Q: The target is a DUF2845 domain-containing protein from Pseudomonadaceae, possibly just one domain of it: MKPRQLLPIVLLCPLLAQASLRCGQSLVEEGDSVEQVLAACGAPAERKINPPALRNNNVPKFNAAETQFWTYAPENGASRHLRFIDGKLVEIRVER

The starting design is a 64-residue minibinder: PSAEEILKEAIYEALMAIQIKASILISRMGLSEEEKDEIAEIVEKELIKIYDKIHEEGLKIINQ

Structure prediction before any mutation:
């Protein structure tokens, strides 16, 4: 058993279980809109948008809804990667 | 908005909320990216079937 594993485990847990992201004094959460995240966090360094596709009956495809991938430049040694589905934030990853 | 327009919006919004929640949970699984994609595909295929079914049955009621 490794002695004093609390610090590495605590640091690893925040990186693995991100449901929210702090941007200055604002907090963005999973489910927030693209507009809310942009207002709170500003423009990302990279932004990729995959447009939605329609079915033959003009109903939007769920597996081809609009997606967006945002990357924020490193801050305090950590870059932030956000994924959006249909304009809603679904994934926050912090990569060191 | 018409009853049909409201029905379409309600179904889409409800099922997209499910899709979004599922995507969040799948992304947190300790699985390979390939395995996550397989689960996501099953969820998406079934939601499309549900959308079509509810819309079809709802239109029968609206048009009665």
């Amino acid at each position: 058993m490794k002695p004093r594993q609390l610090l590495p485990i605590v640091l690893l847990c925040p990186l693995l279980a991100q449901a929210s992201l702090r941007c200055g004094q604002s907090l963005v959460e999973e489910g927030d809109s693209v507009e809310q995240v942009l207002a709170a966090c500003g423009a990302p360094a990279e932004r990729k948008i995959n447009p939605p596709a329609l079915r033959n009956n003009n109903v939007p495809k769920f597996n081809a809804a609009e997606t967006q991938f945002w990357t924020y430049a490193p801050e305090n040694g950590a870059s932030r990667h956000l994924r959006f589905i249909d304009g809603k934030l679904v994934e926050i990853r912090v990569e060191r | 908005p018409s009853a049909e327009e409201i029905l379409k919006e309600a179904i889409y919004e409800a099922l997209m909320a499910i899709q979004i929640k599922a995507s969040i949970l799948i992304s947190r699984m300790g699985l390979s990216e390939e395995e996550k994609d397989e689960i996501a595909e099953i969820v998406e295929k079934e939601l499309i079937k549900i959308y079509d079914k509810i819309h079809e049955e709802g239109l029968k009621i609206i048009n009665q």

Where do the two meet?

A: Every structure and outcome here is a computational prediction, with no experimental measurement behind it. The target offers a loop bearing Val59, Pro60, Phe62 and Asn63, beside strands that carry Arg83, Lys88, Val90 and Glu91. The binder surrounds target Phe62 with Tyr12, Leu15 and Met16 from helix 1 and Ile48 and Tyr51 from helix 2. Farther along, helix 1 reaches the strands and target Glu30. Each step modifies the incumbent, the best design so far, and is compared with it.

Q: What happens with I20T in helix 1, plus I48V and D52K in helix 2?

A: Binder Ile20 rests on target Lys88 and Ile48 on target Phe62, while Asp52 has no regular partner. The variant scores below the starting design, which stays the incumbent. It cannot be placed reliably on the target. Trimming both isoleucines may cost hydrophobic packing, though the charge reversal could also matter.

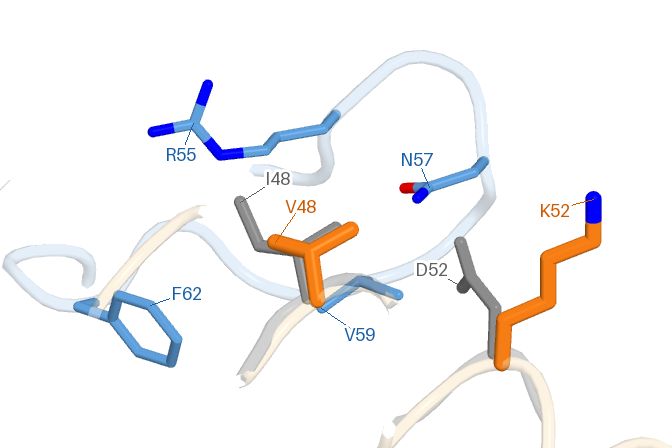
I48V and D52K near target Arg55, Asn57, Val59 and Phe62, with old side chains gray, new ones orange and target residues blue. Only one of the repeated predictions is pictured each time, with dashes for its possible hydrogen bonds; the text counts only contacts that most of the models share.

Q: How about I24R with I48G?

A: Ile24, in binder helix 1, lies against target Glu30 and Val90, and Ile48 against target Phe62. This is a poorer predicted binder, with no dependable pose. Arginine may suit the valine surface badly, and glycine both removes a side chain and tends to loosen a helix.

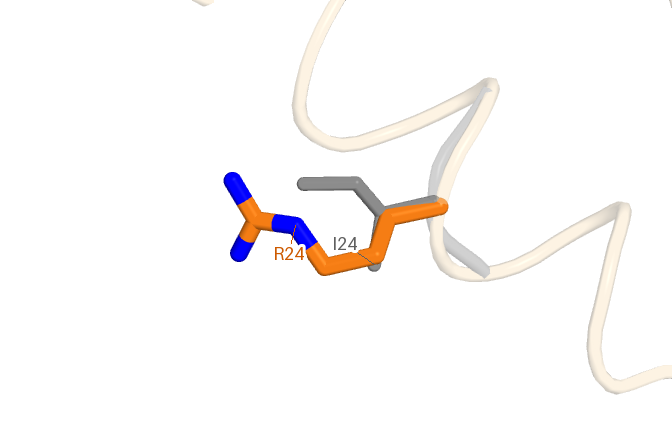
I24R, with no target residue near enough to be drawn.

Q: What do M16F, E44T and Y51M do together?

A: Binder Met16 touches target Phe62 and Asp86, Glu44 meets target Asn63, and Tyr51 covers target Val59 and Phe62. The substitutions are expected to reduce affinity. The binding geometry becomes uncertain, but reshaping the surroundings of target Phe62 from both helices may spoil the fit.

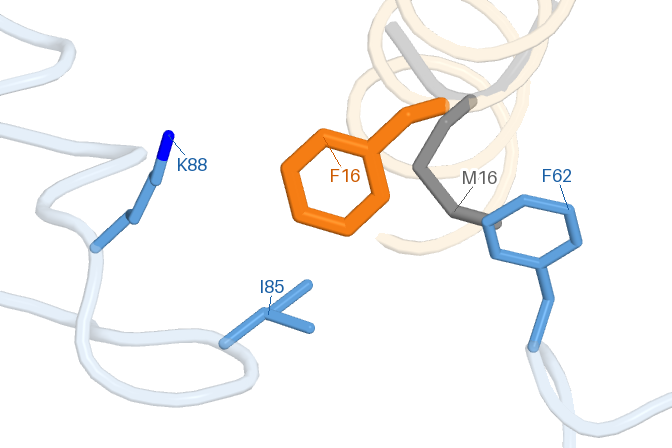
M16F with target Phe62, Ile85 and Lys88.

Q: And L15Y, S23Q and D52P?

A: Binder Leu15 sits on target Phe62, Ser23 grazes target Arg83 and Ile85, and Asp52 makes no lasting contact. The modelled interface deteriorates, leaving no trustworthy arrangement. Proline could disrupt helix 2, and the larger residues in helix 1 could crowd the target.

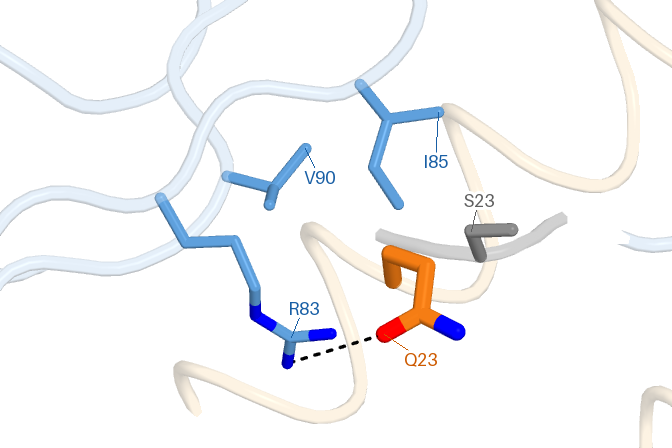
S23Q beside target Arg83, Ile85 and Val90.

Q: What about A40R, E41D and E44G, all in helix 2?

A: Of these binder residues, only Glu44 has a steady contact, with target Asn63. The variant is a far better predicted binder and becomes the incumbent. Asp41 hydrogen-bonds to target Asn63, and Gly44 skims target Phe62 and Asn63. Elsewhere, binder Ser27 gains a hydrogen bond to the backbone of target Val90, while binder Glu33 and Lys36 form salt bridges with target Arg83 and Glu91, respectively. Removing the side chain at 44 may let the helices settle closer, even though Arg40 faces a like charge in target Arg83. No single substitution can take the credit.

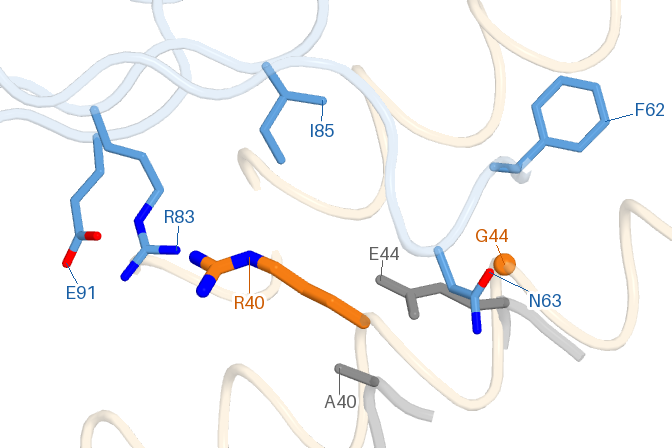
A40R and E44G with target Phe62, Asn63, Arg83, Ile85 and Glu91.

Q: How does that design respond to I24T and R28L?

A: Binder Ile24 contacts target Glu30 and Val90, and Arg28, a helical turn away, forms a salt bridge with that glutamate. The pair scores far below the incumbent, and its position on the target is unresolved. Losing nonpolar bulk and a charge pair together may unseat this end of helix 1.

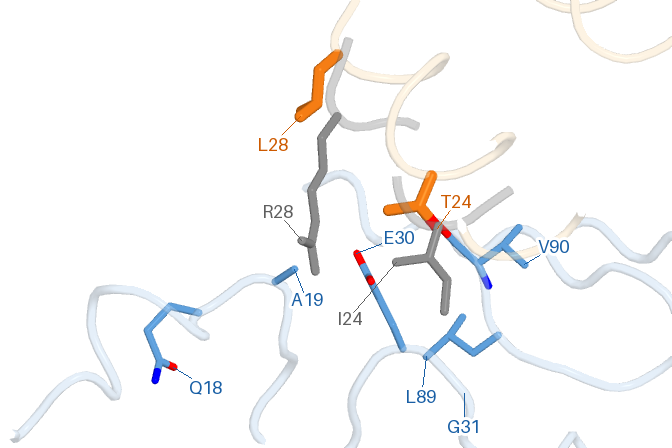
I24T and R28L near target Gln18, Glu30, Leu89 and Val90.

Q: What follows from D37Y and Y51S?

A: In helix 2, Asp37 pairs with target Arg83, and Tyr51 lies on target Val59 and Phe62. This step is expected to reduce affinity. Tyr37 finds no stable partner, Ser51 reaches only target Phe62, and binder Ile48 loses its contact with target Lys61. Both the missing salt bridge and the thinner coverage of the loop are plausible causes.

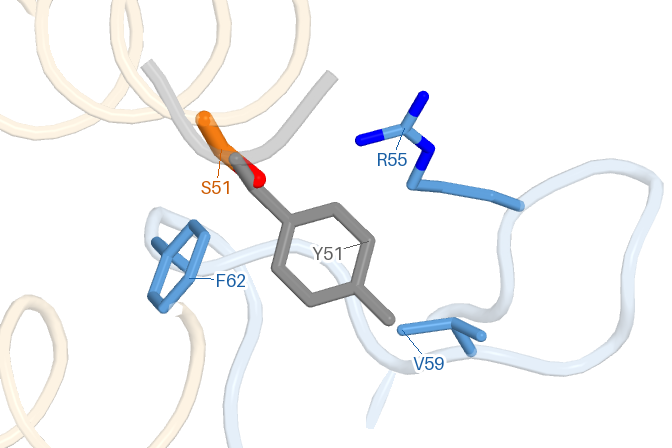
Y51S with target Arg55, Val59 and Phe62.

Q: What does I48S do alone?

A: In the incumbent, Ile48 leans on target Lys61. The modelled interface improves, and serine is carried forward. Ser48 only brushes target Arg55 and Phe62, but binder Lys8 gains a hydrogen bond to the backbone of target Asn57, and Tyr12 now reaches target Val59. A smaller, polar residue may let the loop sit more comfortably. The earlier valine and glycine came with other substitutions, so they are not clean comparisons.

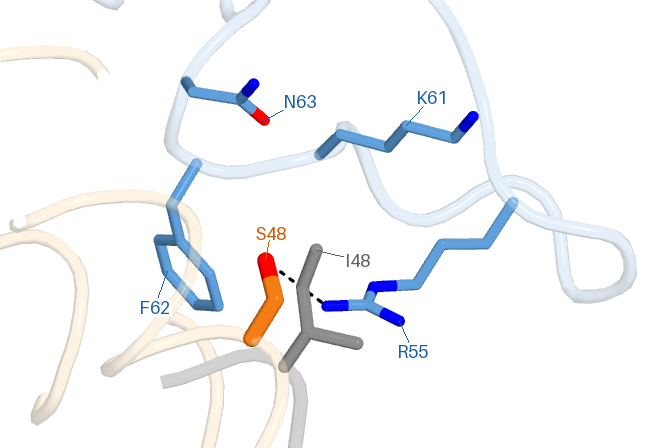
I48S among target Arg55, Lys61, Phe62 and Asn63.

Q: How do K8L, Y12R and L47E fare?

A: Binder Lys8 has that backbone bond and touches target Val59. Tyr12 spans target Val59, Pro60 and Phe62 and hydrogen-bonds to target Asp86, while Leu47, in helix 2, also meets target Phe62. The result is a much poorer predicted binder with no credible pose. Placing charges around a nonpolar patch is a likely difficulty.

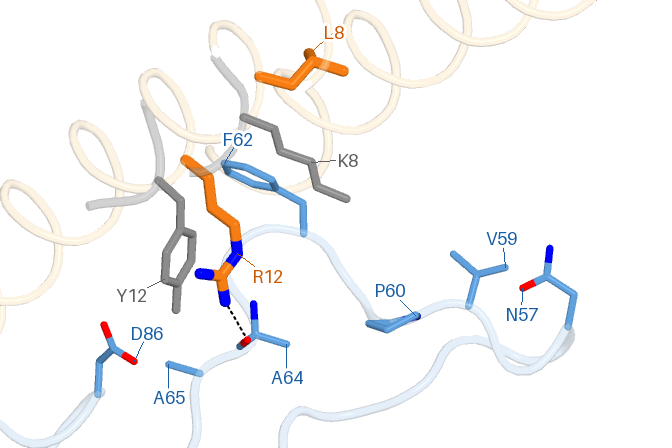
Y12R and K8L with target Asn57, Val59, Pro60, Phe62 and Asp86.

Q: And L47S by itself?

A: Binder Leu47 lies against target Phe62. The serine variant scores below the incumbent. Ser47 still touches the ring, but a polar hydroxyl is probably a less suitable neighbor for it than a hydrocarbon side chain.

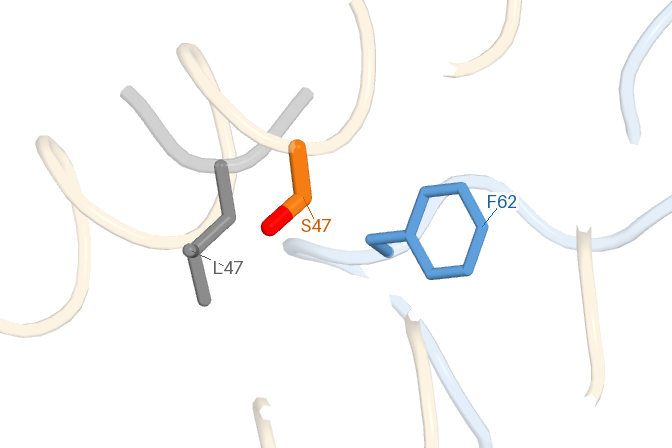
L47S beside target Phe62.

Q: What about R40G with L47H?

A: Binder Arg40 sits near the like-charged target Arg83, and Leu47 adjoins target Phe62. The modelled interface deteriorates sharply, and no clear placement emerges. Any relief of repulsion may be outweighed by a more flexible helix or by polar histidine next to the phenylalanine.

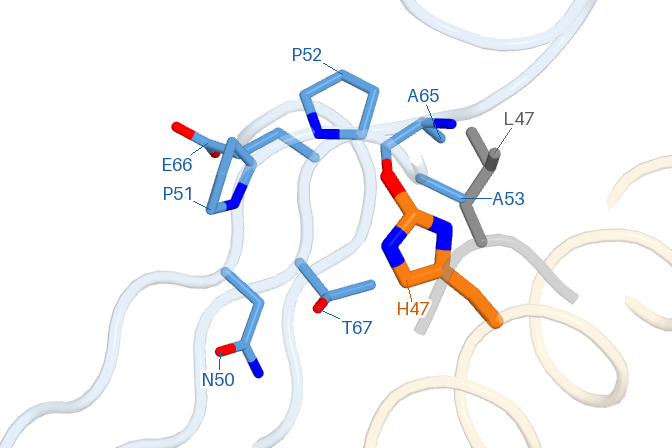
L47H, with the old binder overlaid on the new pose, near target Pro51, Pro52, Ala65 and Glu66.

Q: What is the effect of M16I and S27D in helix 1?

A: Binder Met16 fits against target Phe62, Ala65 and Asp86, and Ser27 against target Glu91. The pair is expected to reduce affinity greatly. The new contacts are too uncertain to read, but branched isoleucine may lack methionine's reach, and aspartate may repel the glutamate.

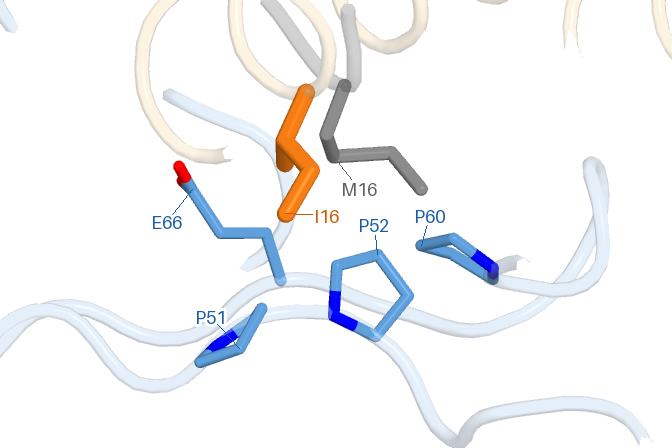
M16I, with the old binder overlaid on the new pose, near target Pro51, Pro52, Pro60 and Glu66.

Q: How about I18L and H55F?

A: Ile18 in helix 1 has no consistent target contact, and His55 in helix 2 just reaches target Asn57. The variant scores about level with the incumbent and is not kept. Leu18 and Phe55 remain equally peripheral, which may be why. Binder Lys45 gains contact with target Asn63, and Ser48 gains hydrogen bonds with target Arg55 and Phe62, yet these bring no clear benefit.

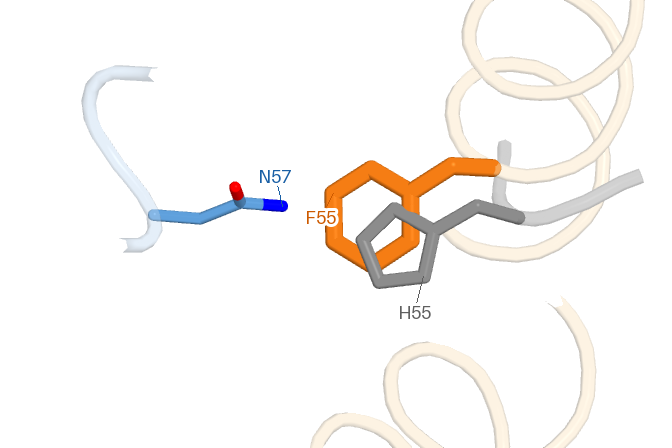
H55F beside target Asn57.

Q: What comes of L15F and G44N?

A: Binder Leu15 presses on target Phe62, while Gly44 lightly touches target Phe62 and Asn63. This variant scores far below the incumbent and has no well-defined pose. Both substitutions add bulk, so they may crowd the space the target's ring occupies.

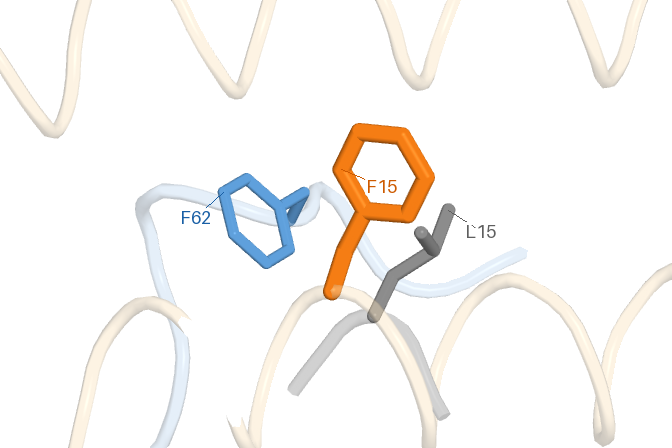
L15F next to target Phe62.

Q: And M16Q with S27K?

A: Again, Met16 contacts target Phe62, Ala65 and Asp86, and Ser27 contacts target Glu91. The outcome is a far poorer predicted binder whose placement is unreliable. Glutamine may weaken the nonpolar packing, and lysine may be too large despite its complementary charge. Neither charge at 27 has helped, but each came with the loss of Met16, so the causes cannot be separated.

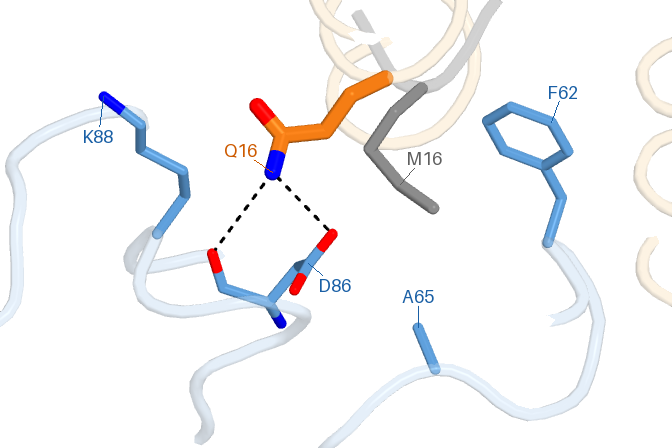
M16Q with target Phe62, Ala65, Asp86 and Lys88.

Q: What happens with K8S and S48D?

A: Binder Lys8 bonds to the backbone of target Asn57 and touches target Val59, while Ser48 has only glancing contact with target Arg55 and Phe62. This step is expected to enhance affinity greatly, and it gives the new incumbent. Ser8 retains only faint contact with its neighbors. Asp48 forms a salt bridge with target Arg55 and hydrogen-bonds to it through its own backbone. It also nestles against target Lys61 and Phe62 and hydrogen-bonds to the backbone of target Phe62 and Asn63. A short carboxylate suits both an arginine and backbone amides, so Asp48 is the likelier contributor, although it is not isolated from K8S.

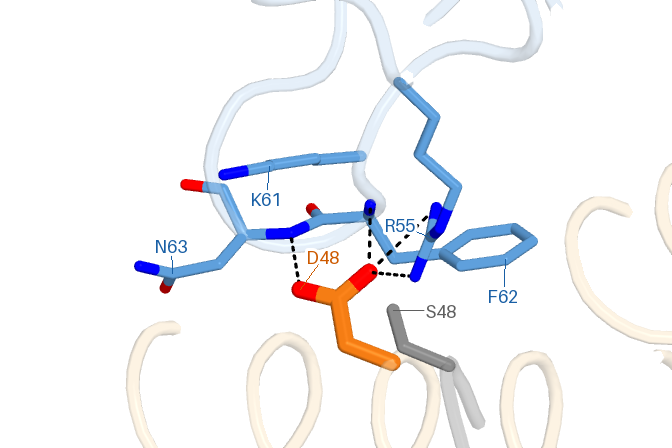
S48D among target Arg55, Lys61, Phe62 and Asn63.

Q: How do L15Y, E33S and L47M compare with that?

A: Binder Leu15 and Leu47 flank target Phe62, and Glu33 in helix 2 lies near the like-charged target Glu91. The modelled interface deteriorates markedly. Tyr15 and Met47 both still meet the ring, and Ser33 has no steady partner, so the contacts do not explain the drop. Every variant with an aromatic residue at 15 has fared worse, hinting at limited room, though each also carried other substitutions.

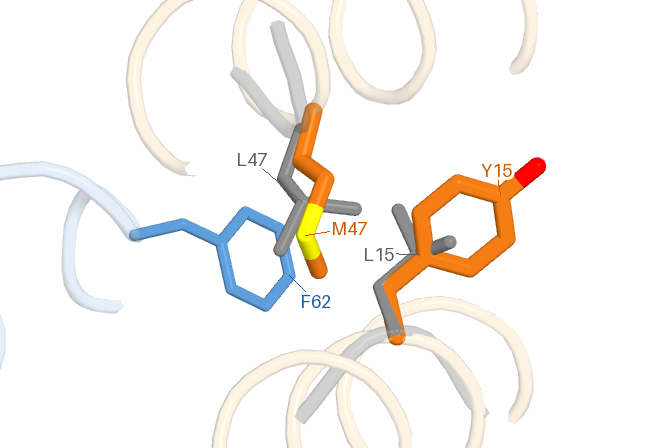
L15Y and L47M around target Phe62.

Q: What about K45T and L47A?

A: In helix 2, Lys45 lies along target Asn63 and Leu47 along target Phe62. Predicted affinity is essentially unchanged, and the incumbent stays. Thr45 scarcely reaches the asparagine, while Ala47 keeps contact with the ring. Set beside the serine result, this suggests that nonpolar character matters more than size at 47.

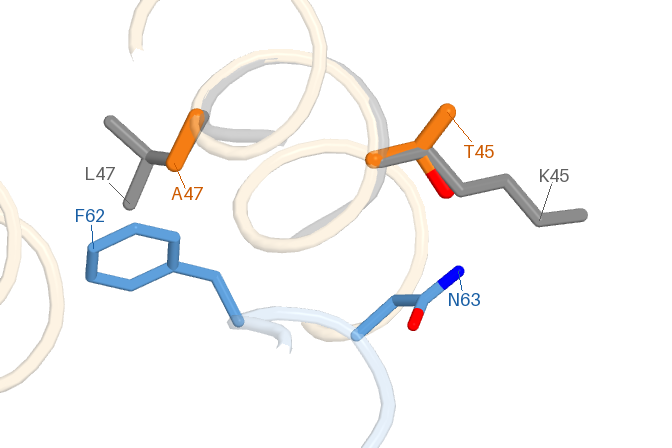
L47A and K45T with target Phe62 and Asn63.

Q: And R28V with K45R?

A: Binder Arg28 makes its salt bridge with target Glu30, and Lys45 touches target Asn63. This is a comparable predicted binder, so it does not replace the incumbent. Val28 rests on target Ala17, and Arg45 only grazes target Asn63. The salt bridge appears replaceable, perhaps because nonpolar contact compensates. That casts some suspicion on I24T in the earlier pairing with R28L.

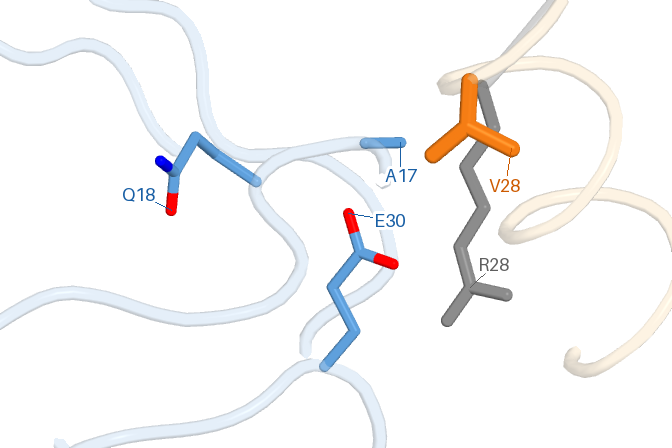
R28V near target Ala17, Gln18 and Glu30.

Q: Which design comes out best overall?

A: It is the one carrying K8S, A40R, E41D, E44G and I48D relative to the start: PSAEEILSEAIYEALMAIQIKASILISRMGLSEEEKDEIRDIVGKELDKIYDKIHEEGLKIINQ

It is a far better predicted binder than the starting design, and its interface is modelled with confidence.

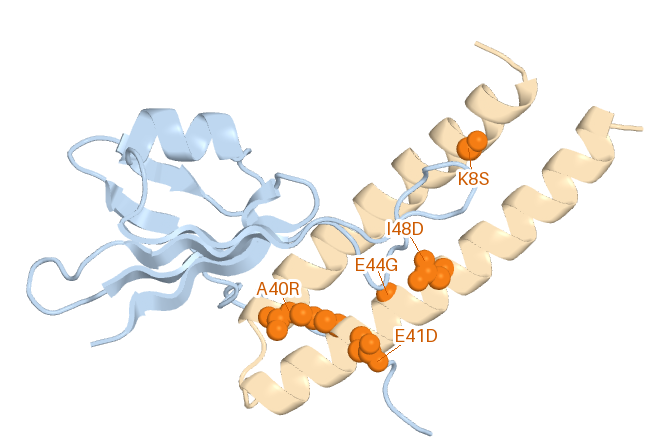
The whole final complex, with the target pale blue, the binder pale orange and the side chains that differ from the start as orange spheres.

Q: What does this target want from a binder?

A: The predictions favor a largely nonpolar cradle for target Phe62, built from binder Tyr12, Leu15, Met16, Leu47 and Tyr51. The tyrosines combine packing with hydrogen bonds, Tyr12 to target Asp86 and Tyr51 to target Asn57. Alanine appears tolerable at 47.

Around that cradle, they favor polar partners for the target's loop. Binder Asp48 engages both the loop's backbone and target Arg55, Asp52 pairs with the same arginine, and Gln19 hydrogen-bonds to the backbone of target Phe62. Glycine at 44 probably leaves the loop room.

Along the strands, the favored design sets Ile20 on target Lys88 and Ile24 on target Val90, with the small Ser27 bonding to that valine's backbone. Binder Asp37 and Arg40 form salt bridges with target Arg83 and Glu91, respectively. Binder positions 18, 28, 45 and 55 seem more permissive.

The predictions disfavor serine at 47. With less certainty, because the substitutions came in groups, they also argue against other polar or charged replacements in the cradle, aromatic rings at 15, replacing Met16, charges at 27, added bulk at 44 and proline within helix 2.